Scientist: The target is a Phage-Barnase-EndoU-ColicinE5/D-RelE-like nuclease domain-containing protein from Candidatus Magasanikbacteria.

Target sequence: MKILGVGSFGVIYSGLTEQAAIDFLITKRHGEKKAAFVRFEIGKIDLVWGEQGTSIKEGHGLVHILEKHPEIISELAKIIIEGVVYKQGNDRLLIVKNVGEDKNQVAAVRLDWNGNEKTWLVSAFNEP

Starting nanobody, numbered sequentially: DVQLVESGGGLVQPGGSLRLSCAASGRTSSTVAYGWFRQAPGKAREFVVAIANDGTTYDAVSLEGRFTISRDNAKNTVYLQINSLRPEDTAVYYCASITGYYRSVFVPENLYDYWGQGTLVTVSS

Computed backbone of the complex, before any changes:
Amino acid sequence: MKILGVGSFGVIYSGLTEQAAIDFLITKRHGEKKAAFVRFEIGKIDLVWGEQGTSIKEGHGLVHILEKHPEIISELAKIIIEGVVYKQGNDRLLIVKNVGEDKNQVAAVRLDWNGNEKTWLVSAFNEP
Amino acid sequence: DVQLVESGGGLVQPGGSLRLSCAASGRTSSTVAYGWFRQAPGKAREFVVAIANDGTTYDAVSLEGRFTISRDNAKNTVYLQINSLRPEDTAVYYCASITGYYRSVFVPENLYDYWGQGTLVTVSS
Repeated sequence: MKILGVGSFGVIYSGLTEQAAIDFLITKRHGEKKAAFVRFEIGKIDLVWGEQGTSIKEGHGLVHILEKHPEIISELAKIIIEGVVYKQGNDRLLIVKNVGEDKNQVAAVRLDWNGNEKTWLVSAFNEP
Repeated sequence: DVQLVESGGGLVQPGGSLRLSCAASGRTSSTVAYGWFRQAPGKAREFVVAIANDGTTYDAVSLEGRFTISRDNAKNTVYLQINSLRPEDTAVYYCASITGYYRSVFVPENLYDYWGQGTLVTVSS
């Protein structure tokens, strides 16, 4: 595990991937993990700790997923690796894994942040 | 209670373009999204594009942006513009709609309540 510098959410880490990268950032509760996943359709996907939401602002990142949808964390790596990639509007991708009988698991990836090109996992949830 | 009728299919040359139409009638006031699907011979039906009431579009990334959905609310009609046609685009194309409450994902075909009869697009090889 290496430190690459400081980004929008704190220290930028590298060297771990997939579930190990998720578990690492949950332990750290800050920062970013570069290239935690790679998909042919997307390229490199980074993890961010992110920001919790408020009554007027939606949260994003692992902290948001932990707060709102903690049950999906153990499946998160599988969703990102196995799901089918769709474009939502111009600035998001959805990775959708069907888990049977009208049930889907979704990971949302943001393609820009404040006008800068980014590829960040920003949310994940079950779609009933 | 909603009827969907596709039109505009036919035989086209590779590299060409085609616009499909889907006329919606009946109780369309509860419709929250329209989608286009396609089924090639011997293959499962697959998602192409969708549009939600708020104008947000959903695209299959594998189709490389060659498929564009739009709608004309005055005519109660949804369109599929297909560009840079390839032989593998040969399929029956279906229009479909979702009624009821809003959802955040309009991709899985099992969410679609109403389906048209389909229109055949053949791209010569």

All structures and binding outcomes here are computed, not measured.

Would the binder bind better or worse after Y58R?

Colleague: Far worse, the prediction says. Y58, in the binder's CDR2, hydrogen-bonds to target Q88 and rests against Q88 and L94. With arginine, no reliable binding pose emerges. A flexible, charged chain probably cannot replace that ring.

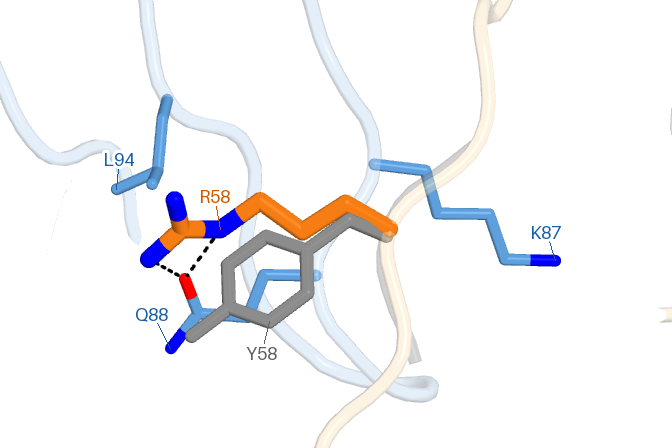
Y58R near target K87, Q88 and L94, with the old side chain gray, the new one orange and target residues blue. Throughout, dashed lines are the polar contacts of just the one model drawn; the text goes by what most predictions agree on, which may be fewer bonds.

Scientist: Does the D59N variant bind more tightly than the starting design?

Colleague: No, predicted binding is essentially unchanged. Both residues hold target K87 through a backbone-to-backbone hydrogen bond, so the negative charge seems dispensable. We keep D59.

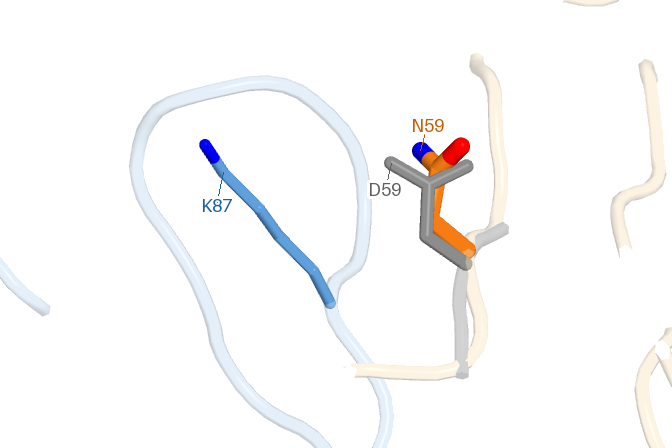
D59N beside target K87.

Scientist: Does Y58F+D59Y damage the interface?

Colleague: Yes, binding likely suffers greatly. F58 still touches target Q88 and L94, and Y59 keeps the backbone bond to K87. Without the hydroxyl at 58, though, the hydrogen bond to Q88 disappears. That is a plausible cause, but this round cannot separate the mutations.

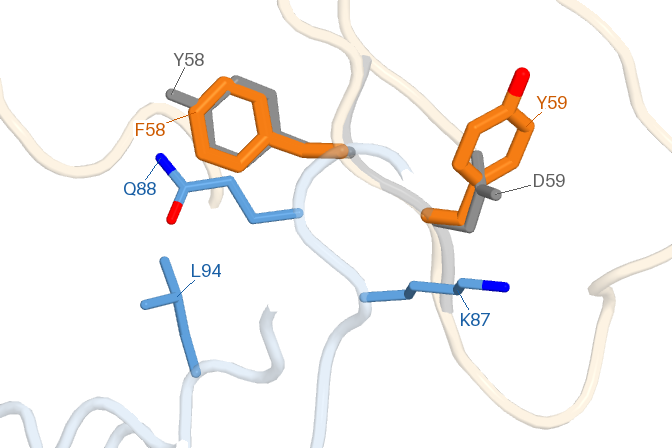
Y58F+D59Y with target K87, Q88 and L94.

Scientist: Is binding better after T57L+V107K, or not?

Colleague: It's predicted to be much worse. L57 retains the backbone bond to target G89. In CDR3, V107 lies against target Y86, whereas lysine reaches target N98, D102 and N104 and hydrogen-bonds to the E101 backbone. The binder shifts, bringing its F106 against target L94 and V96. These new contacts apparently don't compensate for the original fit, though either mutation could be responsible.

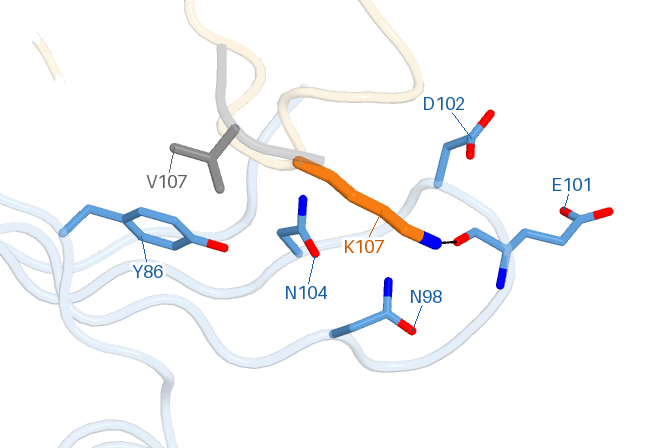
V107K with target Y86, N98, E101, D102 and N104.

Scientist: Would Y58H+S104L strengthen or weaken binding?

Colleague: Weaken it sharply, in the model. The binder's S104, in CDR3, only grazes target Q88, L94, F125 and E127, and the variant has no dependable pose. Histidine may be too short to reproduce tyrosine's bond to Q88, or leucine may crowd the site.

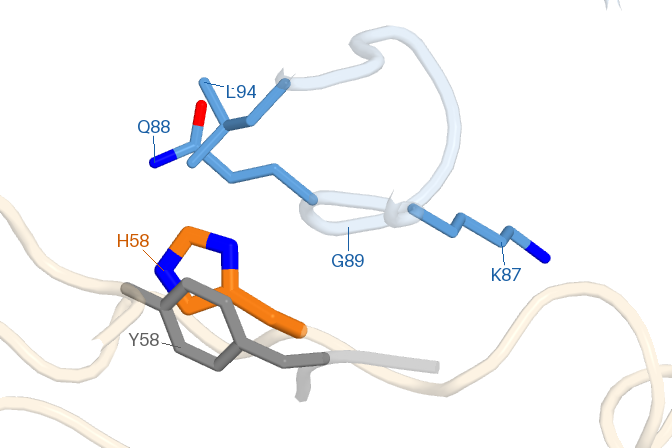
Y58H near target K87, Q88, G89 and L94.

Scientist: Does Y58F alone bind more tightly than the best design so far?

Colleague: No, computed binding is far weaker. Removing only the hydroxyl leaves the binder's placement uncertain. I infer that the hydrogen bond to target Q88 matters, and its loss could suffice to explain the Y58F+D59Y result.

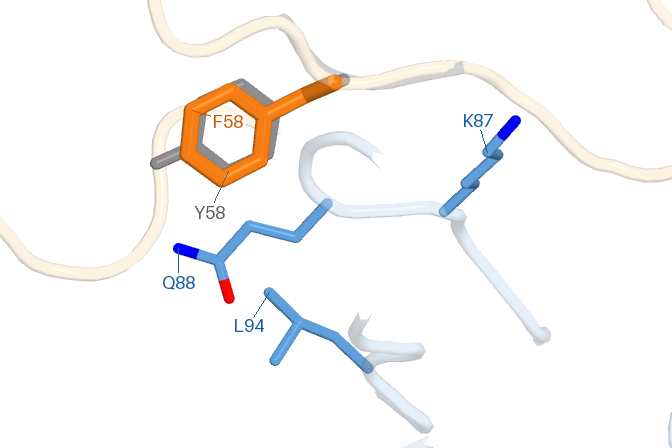
Y58F near target K87, Q88 and L94.

Scientist: Can you tell me whether I98A harms the interface?

Colleague: It likely does, severely. The binder's I98, in CDR3, has no consistent target contact, yet alanine leaves no convincing pose. The contacts don't explain this; perhaps isoleucine's bulk supports the loop's shape.

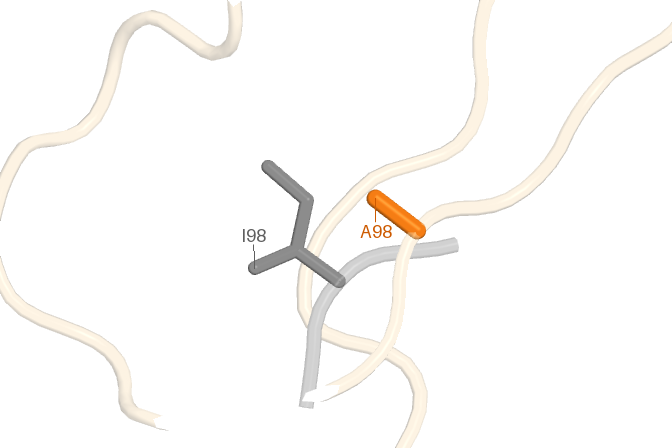
I98A, with no target residue close enough to be drawn.

Scientist: Does binding improve with S104D+V105D, or not?

Colleague: No, it's expected to be far worse. The binder's V105 nestles against target L94, V106 and E127, with S104 at the edge of that patch. The variant finds no reliable pose. Two carboxylates would plausibly be unwelcome beside hydrophobic residues and a glutamate, although neither is tested alone.

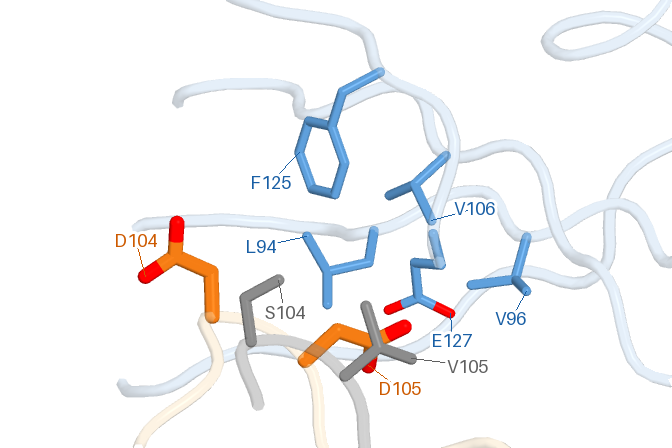
S104D+V105D with target L94, V96, V106, F125 and E127.

Scientist: Better or worse after Y58R+N110D?

Colleague: Much worse, by prediction, with no trustworthy pose. N110, in the binder's CDR3, touches and hydrogen-bonds to target D102, which aspartate might repel. But Y58R already does comparable harm alone, so we learn little about N110D.

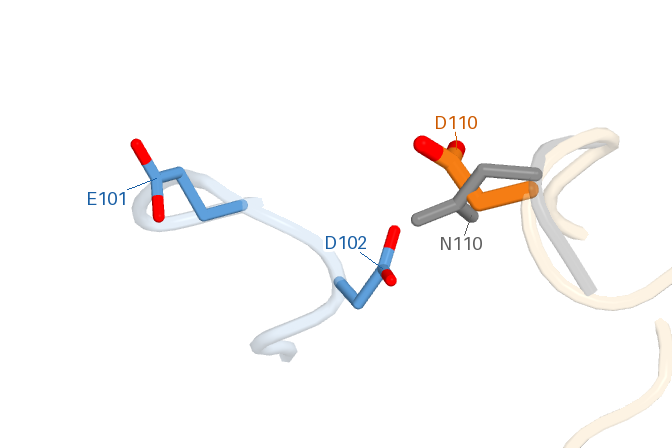
N110D, laid onto the earlier design's pose, near target E101 and D102.

Scientist: Does D59Q give tighter binding than the best design so far?

Colleague: No, modelled binding stays about the same. The backbone bond to target K87 persists. Elsewhere, binder R103 gains a hydrogen bond to the target's P128 backbone, while binder N110 loses its close fit against D102. We still keep the starting design.

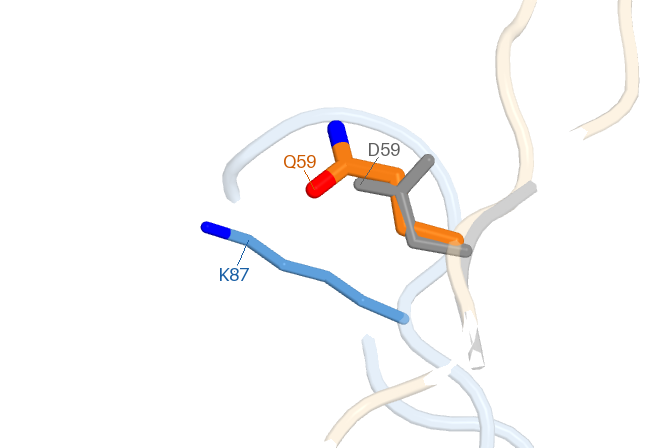
D59Q beside target K87.

Scientist: Does N53R+N110H hurt the interface?

Colleague: No, it likely benefits binding, and this becomes the best design so far. Position 53, in CDR2, makes no lasting target contact with either residue. H110 stays against target D102, now hydrogen-bonding to its backbone. Histidine may fit that acidic loop better, and arginine's charge could help from a distance, but neither earns the credit alone.

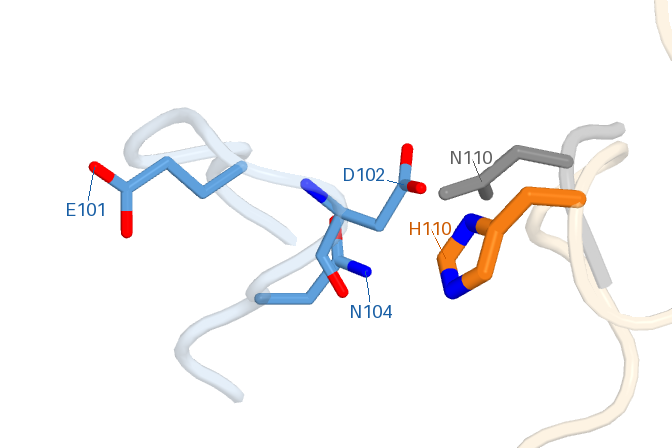
N110H near target E101, D102 and N104.

Scientist: Building on that, is binding better after T56F+V105P, or not?

Colleague: It's predicted to be far worse, with no settled pose. T56, in CDR2, only brushes target Q88 and G89, while binder V105 now sits against target L94, V106 and F125. Phenylalanine could be too bulky, or proline could distort CDR3.

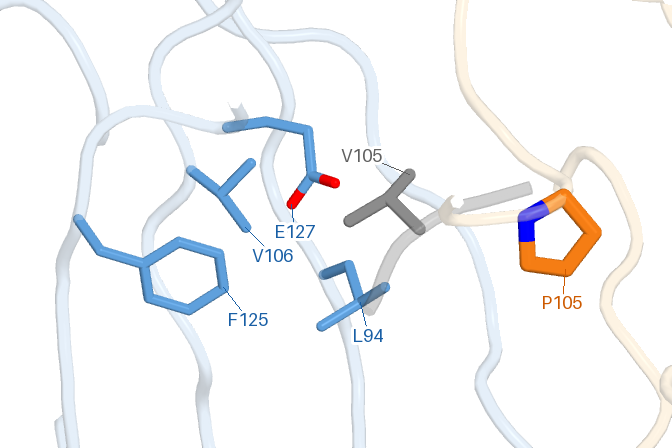
V105P, laid onto the earlier design's pose, near target L94, V106, F125 and E127.

Scientist: Would the binder do better or worse with D59G+V105Y?

Colleague: Worse, according to the model. G59 preserves the backbone bond to target K87. Y105 keeps target L94 and V106 but trades F125 for V96 and E127. The larger ring may fit less well, or glycine may loosen CDR2; the contacts don't settle it.

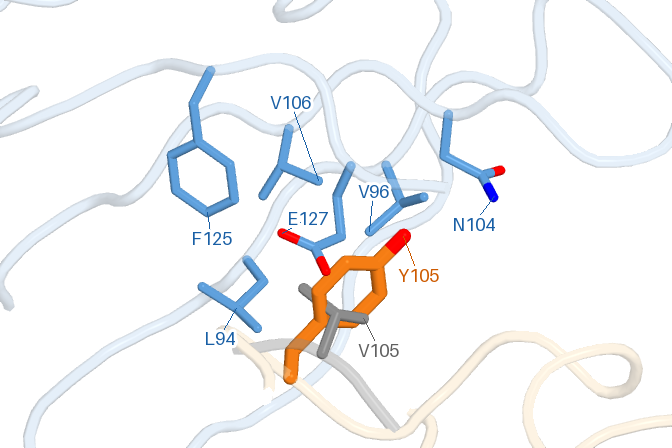
V105Y among target L94, V96, N104, V106, F125 and E127.

Scientist: Does T56D+V107I bind more tightly than the best design so far?

Colleague: No, predicted binding is far weaker, and the pose is uncertain. Aspartate adds charge near target Q88 and G89, while isoleucine enlarges the side chain that meets target Y86. Either could upset a close fit.

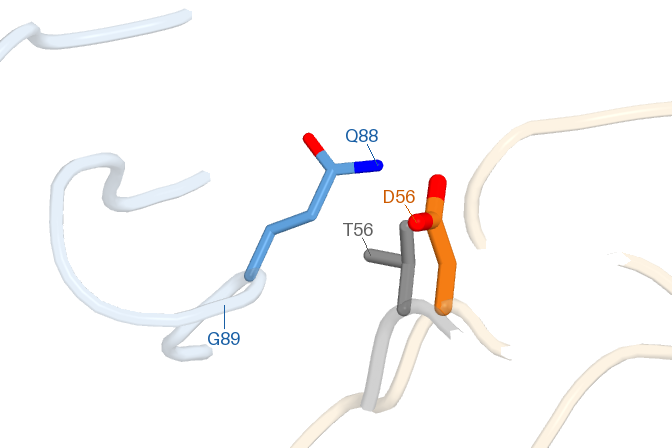
T56D near target Q88 and G89.

Scientist: Would P108L damage the interface?

Colleague: No, binding likely improves, so we keep it. P108, in CDR3, touches target N104. Leucine maintains that contact and also reaches E127, while binder T56 settles against target Q88. The longer side chain probably covers more surface, and removing proline may let the loop adjust.

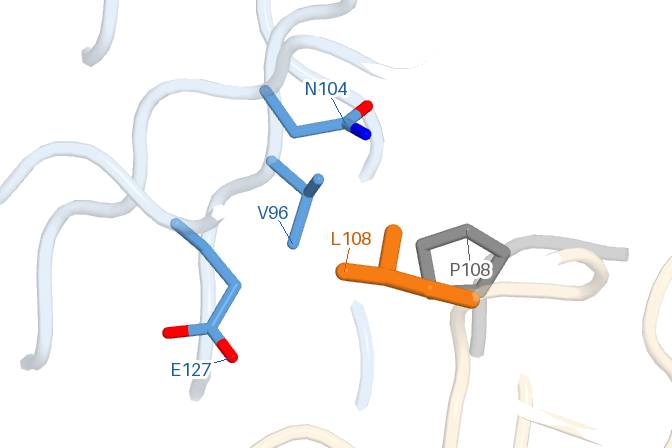
P108L near target V96, N104 and E127.

Scientist: Which design is best overall?

Colleague: The one carrying N53R+P108L+N110H, predicted to bind far better than the start, with a confidently modelled interface.

Its sequence: DVQLVESGGGLVQPGGSLRLSCAASGRTSSTVAYGWFRQAPGKAREFVVAIARDGTTYDAVSLEGRFTISRDNAKNTVYLQINSLRPEDTAVYYCASITGYYRSVFVLEHLYDYWGQGTLVTVSS

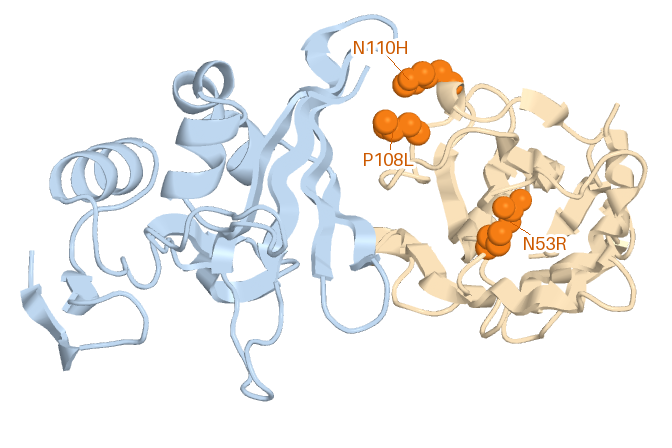
The final complex, with the target pale blue, the binder pale orange and side chains that differ from the start as orange spheres.

Scientist: What does this target want from a binder?

Colleague: The predictions favor backbone pairing along the target's V85 to G89 stretch: binder T57 with G89, D59 with K87 and V61 with V85. Position 59 tolerates asparagine or glutamine. Position 58 favors tyrosine, apparently for a ring against target L94 and a hydroxyl to bond with Q88.

Hydrophobic side chains surround target Y86: framework F47, A60 and V61, plus CDR3's V107. Compact valine at binder 105 meets target V106, F125 and E127, and leucine at 108 covers target N104 and E127. H110, favored together with R53, lies against target D102 and ends up hydrogen-bonding to the P128 backbone.

The predictions argue against replacing binder Y58 with arginine or phenylalanine, or shrinking I98 to alanine. More tentatively, since these mutations come only in pairs, avoid charge or extra bulk at binder 56, 104, 105 and 107, and proline at 105.